# Reshaping a minibinder against MraZ

A phenylalanine on a helix of the transcriptional regulator MraZ, from Bacteroidota, lies at the centre of this site, ringed by nonpolar side chains from a 63-residue minibinder.

Target sequence: MANIYGEYKVSMDAKGRLLVPADFCKQLPETERTRFHVKITKVGSLTLYTETQWAQAEASLARLNPLKAKAMEFKRQFLDGYRTLEVDSANRILIPKNLQDAAGLNKDIVFWAMGDQVEIWDAARKEAYMQSLSEDIELTDDLFS

Starting binder: HSPYENTVAVKVSDDDLILIFPKAINFPGSTMWYDDETDRWYFKMPTKEDYLEFRDYVEENFL

Predicted structure:
Amino acid sequence: MANIYGEYKVSMDAKGRLLVPADFCKQLPETERTRFHVKITKVGSLTLYTETQWAQAEASLARLNPLKAKAMEFKRQFLDGYRTLEVDSANRILIPKNLQDAAGLNKDIVFWAMGDQVEIWDAARKEAYMQSLSEDIELTDDLFS
Amino acid sequence: HSPYENTVAVKVSDDDLILIFPKAINFPGSTMWYDDETDRWYFKMPTKEDYLEFRDYVEENFL
């Protein structure tokens, strides 16, 4: 499943619909193109999982002992904001309003595939996030010596 | 020290665990569990190669 990379720009309409980037979809098996699993990240984006990735996550979650408080706390935190999104006949997904608000999604959206992860970002938020990382690197210049 | 083959044992914050778990699931066949006697999370990788890659990732970024 790994090894999909790139930034794919799309527009979201007023209802929260956006096209799934075709160049991204072509790199997935056909069975992986109709449904995606999304959840909120701590940095203000959404993480997108394919059916294969999500099946692996479910298998690991299912092996957790529900009588262990620590295991259930993790499961609740991991599944916070989780939704399944169906790809419609026009190759679009509808981002629910609560996820739009949580990630600050407004019209200009970036799918950012990073090999083993795919994130959905508001373009302006992604730019601001990347600027904050550059500022941190400047302040800690010796991290890579 | 882990007594299990190809297994990484971690004691990390809940916030860090939320970051580690998605990385682990990209190794097909991996499993995880929590052991309250050791207060650690265990991630078993399907191969030695996957174990070394995942171990190095965790040690470099969280331990």

That phenylalanine is target F74, and the binder meets it with its first helix and its second and third strands. All structures and outcomes here are computed, not measured, with each effect judged by comparing predicted interfaces. Every variant makes substitutions in the working design, the best binder so far.

## D36->Y

This loop substitution is predicted to destabilize the complex. Binder D36 forms a salt bridge with target K68, which neutral tyrosine cannot keep. The variant has no reliable pose, so blaming the lost charge is an inference.

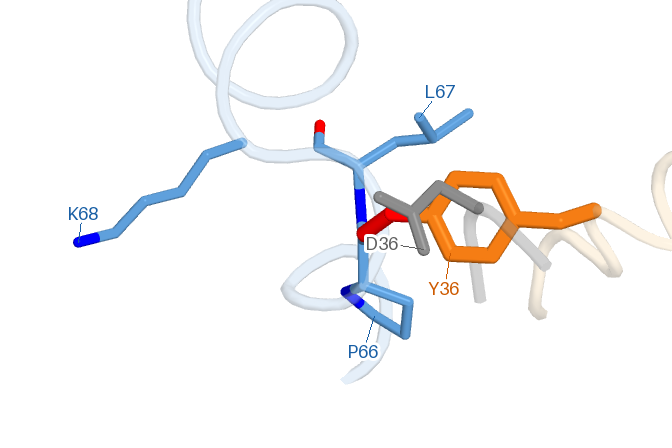
D36->Y beside target P66, L67 and K68, with the old side chain in gray, the new one in orange and target residues in blue. These views use one predicted model apiece and draw its polar contacts as dashes; the text follows the consensus of the predictions, so the two can differ.

## F21->M and P28->R

The pair is predicted to be very harmful. On the binder helix, F21 nestles among target A57, S60, L61, F74 and F78, while loop residue P28 only grazes target Q56. Losing the ring seems the likelier cause, but the variant's placement is uncertain and the two effects are entangled.

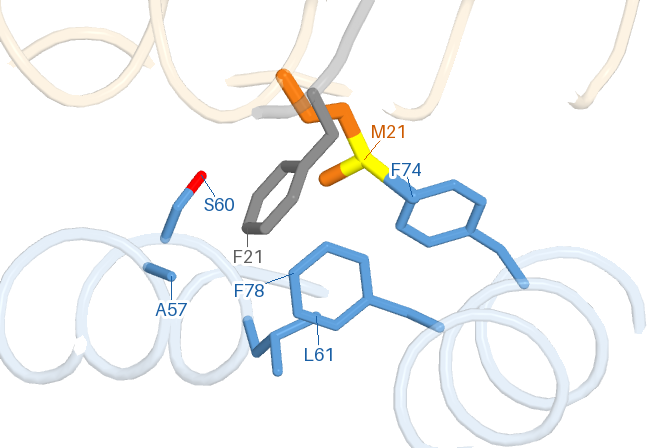
F21->M among target A57, S60, L61, F74 and F78.

## D36->W

Tryptophan here is predicted to destabilize the complex greatly. No trustworthy pose emerges, but like tyrosine, it replaces the charge facing target K68 with a bulky ring, which this spot seems to tolerate poorly.

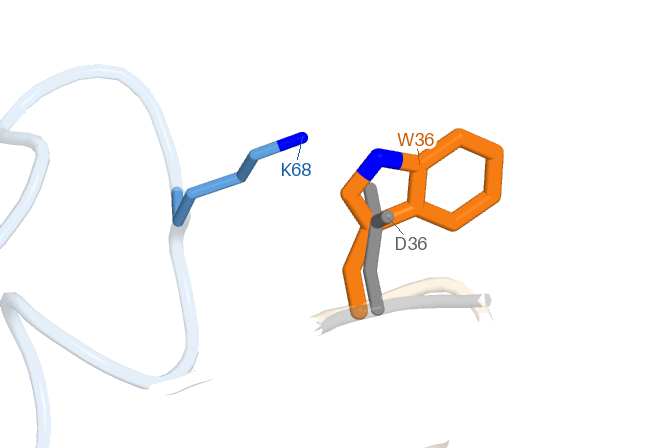
D36->W near target K68, with the variant laid onto the earlier design's pose.

## L17->A and I25->L

Together these helix substitutions are predicted to be harmful. Binder L17 rests against target F74, and I25 against target Y49, Q56 and A57. Alanine shortens one side chain and leucine moves the other's branch. Either could loosen the fit, though the new contacts cannot be modelled confidently.

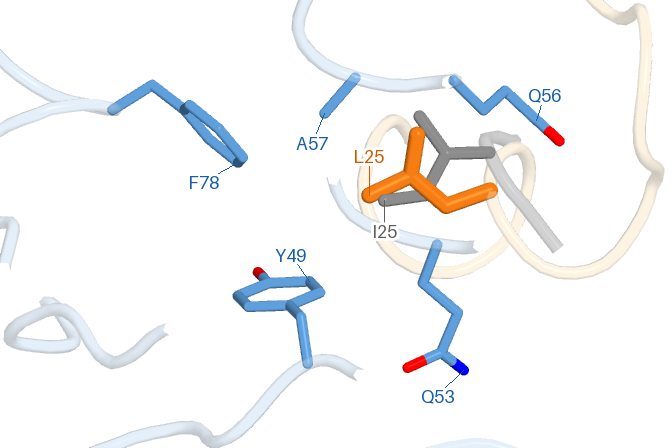
I25->L with target Y49, Q53, Q56, A57 and F78.

## D14->F and W41->F

This variant is predicted to stabilize the complex and becomes the working design. On the binder helix, D14 has a salt bridge to target K70 and a hydrogen bond to Q77, but sits near the negative E73. F14 instead lies against target K70, E73, F74 and Q77, plausibly relieving repulsion while covering nonpolar surface.

On the third strand, the smaller F41 keeps target A71 and F74 but gives up L64 and K70. Elsewhere, binder P22 takes over from I18 against target F78, while binder M32 and Y34 reach target S60 and K68, respectively. Neither substitution can be credited alone.

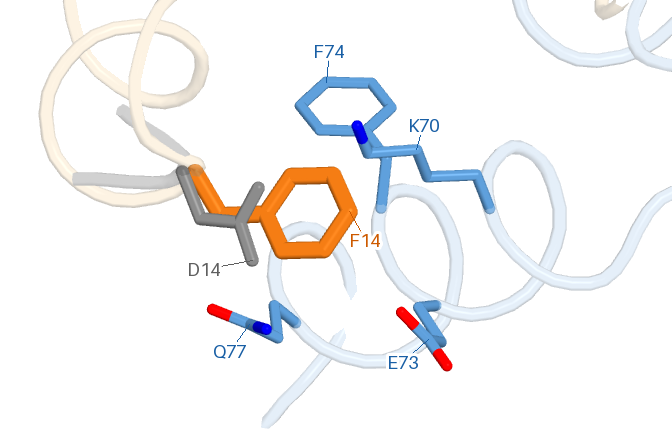
D14->F with target K70, E73, F74 and Q77.

## N26->Y and S30->D

These substitutions are predicted to be strongly harmful. Binder helix residue N26 hydrogen-bonds to target Q53 and the backbone of D116, while loop residue S30 skims target Q56 and S60. Tyrosine probably cannot reproduce those short-range bonds, but the pose is unresolved and the new aspartate may contribute.

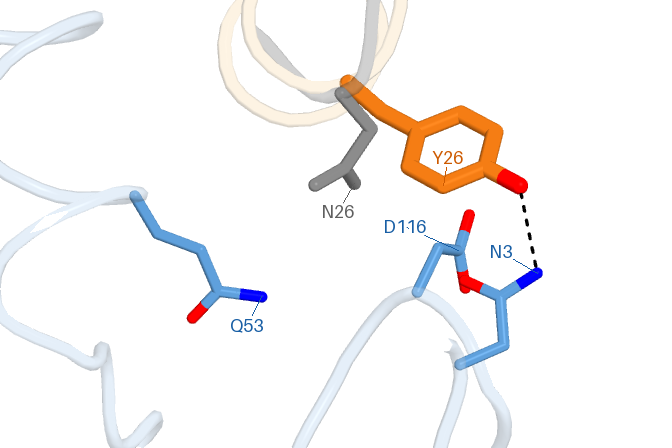
N26->Y near target N3, Q53 and D116.

## N26->D

The substitution is predicted to destabilize the complex. Aspartate keeps asparagine's shape but lacks its hydrogen-bond donor. The bonds to target Q53 and D116 vanish, and a negative charge now sits near D116, suggesting a need for the neutral amide. Binder D15 also loses its salt bridge to target K42.

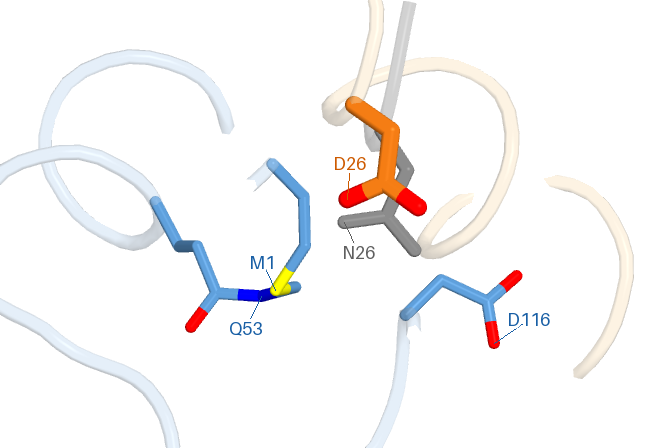
N26->D near target M1, Q53 and D116.

## F27->L and S30->N

This loop variant is predicted to be harmful. Before and after, both positions merely brush target Q56, with position 30 also near target S60. Binder P22 slips off target F78, but the local contacts do not explain the result.

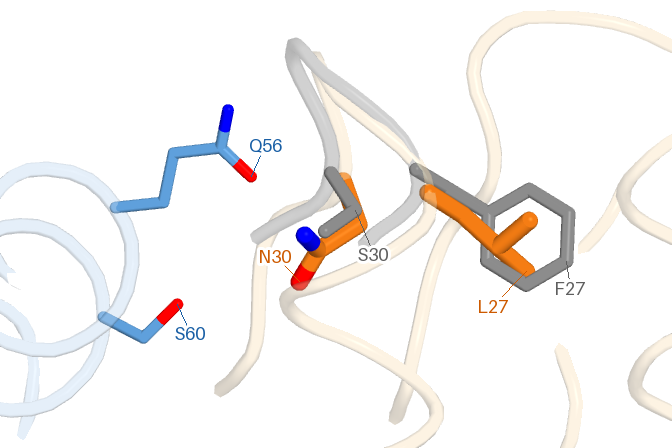
F27->L and S30->N beside target Q56 and S60.

## K23->R and D36->E

Although both charges are conserved, the pair is predicted to destabilize the complex. Binder E36 retains the salt bridge to target K68, whereas R23, on the helix, loses lysine's bridge to target D116 and finds no lasting partner. That points to position 23 without isolating it.

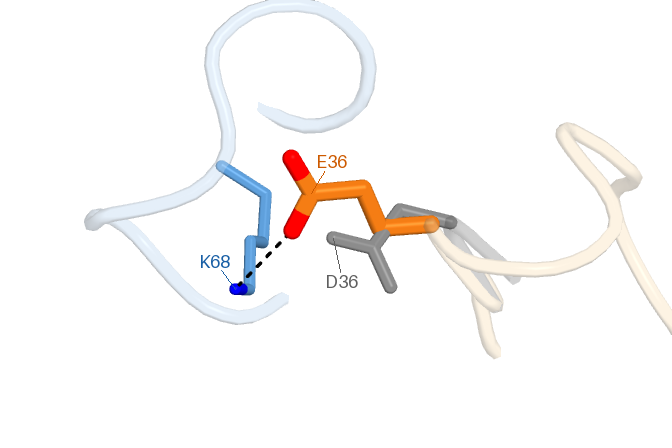
D36->E beside target K68.

## F21->M

On its own, this substitution is predicted to be very harmful. The variant cannot be placed with confidence, but flexible methionine presumably fails to fill the space that the flat ring occupies between target A57, S60, L61, F74 and F78. This could also account for the earlier result with P28->R.

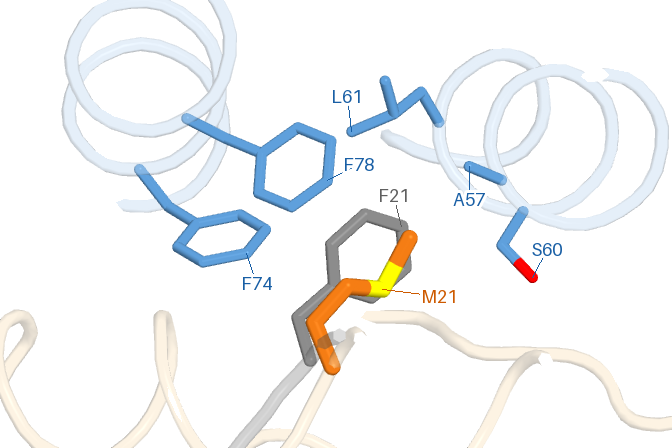
F21->M with target A57, S60, L61, F74 and F78 around it.

## L17->V

Valine is predicted to destabilize the complex. It still touches target F74, but neighbouring contacts shift: binder F14 leaves target Q77, and binder I18 replaces P22 against target F78. Shorter and less suited to a helix than leucine, valine may change how this helix settles.

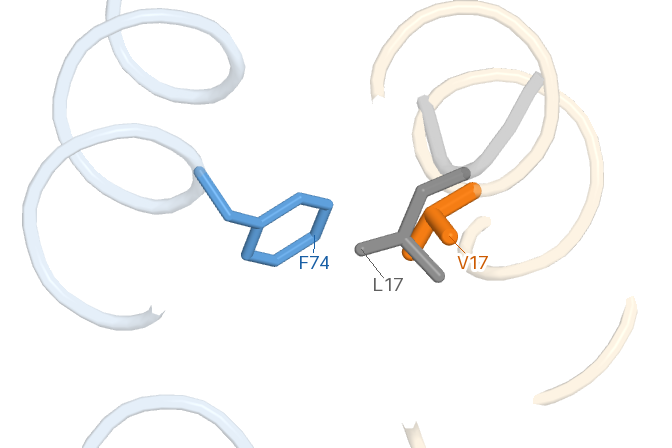
L17->V next to target F74.

## L17->K and P28->A

The combination is predicted to destabilize the complex severely. Lysine puts a charge where binder L17 meets the ring of target F74, a likely mismatch. With no dependable pose, a cost from removing the loop proline remains possible too.

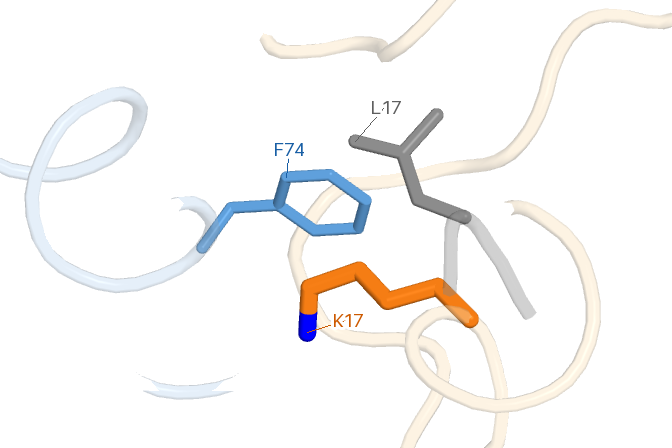
L17->K next to target F74.

## P3->I

This substitution is predicted to be harmless but brings no clear gain, so it is not kept. Neither side chain at this binder loop position holds a steady contact with the target.

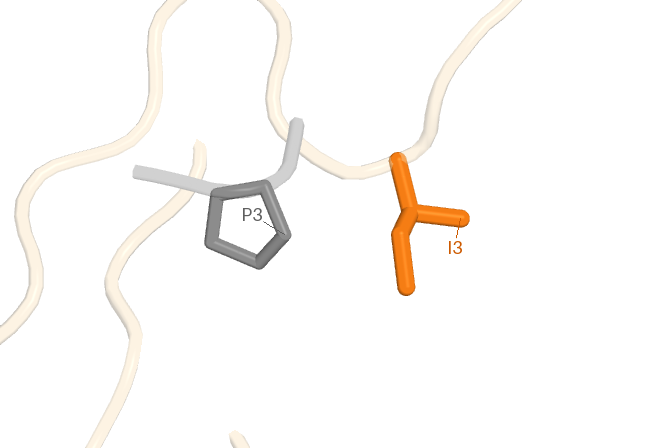
P3->I with the old binder laid onto the new pose and no target residue close enough to draw.

## P22->N

This variant is predicted to stabilize the complex greatly and becomes the working design. Binder P22 leans on target F78, whereas N22 lies against target Y49 and hydrogen-bonds to it. Binder I18 trades target Q77 for F78, and binder D15 and F41 gain packing against target K42 and K70, respectively.

The new bond probably helps. Proline also lacks the backbone NH that helices use for hydrogen bonding, so replacing it may let this helix sit better.

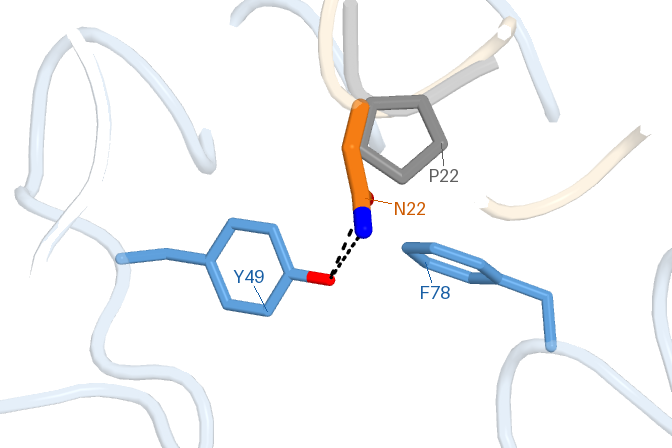
P22->N with target Y49 and F78.

## I18->V and F41->V

Shrinking both side chains is predicted to be very harmful. Binder V18 keeps target F78 but loses F74, and V41 no longer holds target K70, A71 or F74. Binder F14 and D36 also lose packing against target K70 and K68, respectively. Uncovering F74 is a plausible cause, though each substitution's share is unknown.

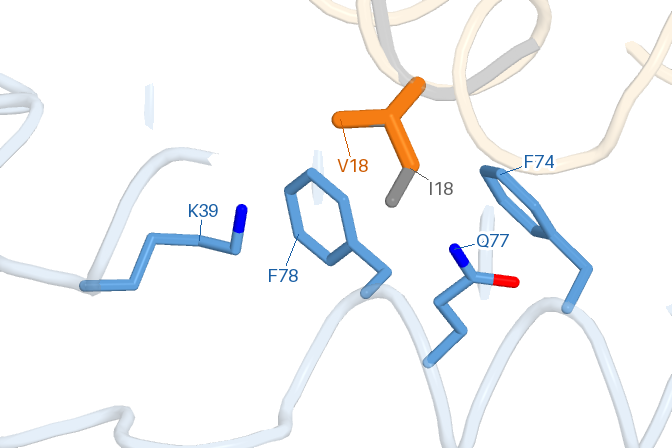
I18->V with target K39, F74, Q77 and F78.

## I25->N

Asparagine here is predicted to be harmful. In the working design, I25 spans target Y49, Q53, Q56 and A57, while N25 keeps only Q56 and A57. Binder N26 gains a hydrogen bond to target D116, apparently too little to offset the lost nonpolar contact.

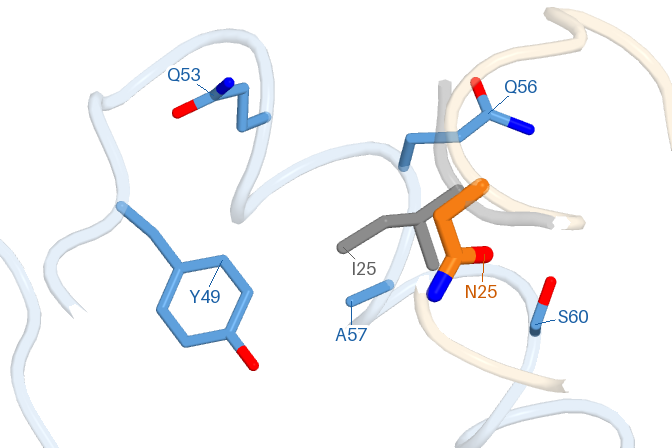
I25->N with target Y49, Q53, Q56, A57 and S60.

## D15->K

This charge reversal on the helix is predicted to be harmless, with about the same result as the working design, which stays. Binder K15 still lies against target K42 without the salt bridge, suggesting that this bridge contributes little.

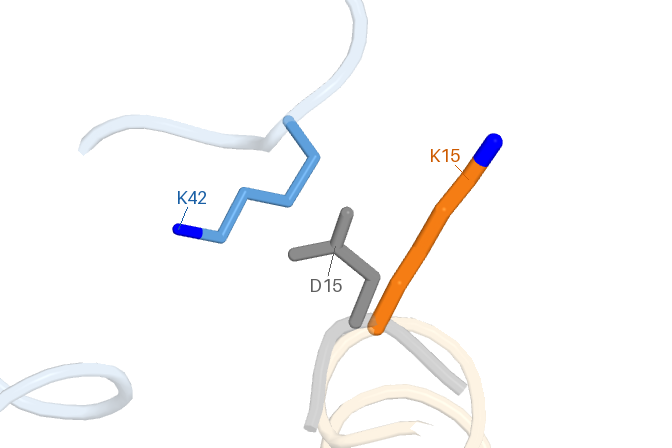
D15->K beside target K42.

## The final design

The best design carries D14->F, P22->N and W41->F. Its interface is modelled confidently, and its complex is predicted to be far more stable than the starting one.

Final binder: HSPYENTVAVKVSFDDLILIFNKAINFPGSTMWYDDETDRFYFKMPTKEDYLEFRDYVEENFL

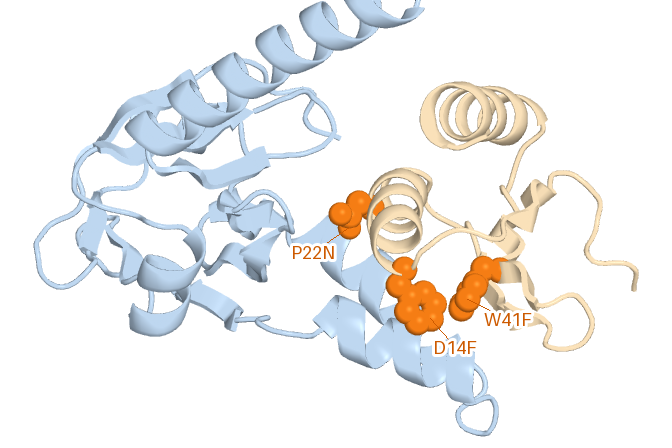
The final complex, with the target in pale blue, the binder in pale orange and side chains that differ from the start as orange spheres.

## What MraZ wants from a binder

The predictions favor full nonpolar coverage of target F74 and F78. On the binder, that means phenylalanine at 21, leucine at 17, and the jointly introduced phenylalanines at 14 and 41, with isoleucines kept at 18 and nearby at 25.

Around this core, they favor neutral amides on the binder helix: N22 for target Y49, and N26 for target Q53 and D116. They also support an acidic residue at binder position 36 facing target K68 and, less certainly, lysine at 23 facing target D116. Binder positions 3 and 15 tolerate the substitutions tried.

They disfavor smaller or polar side chains at the nonpolar positions, methionine at 21, proline at 22, a negative charge at 26 and aromatic rings at 36.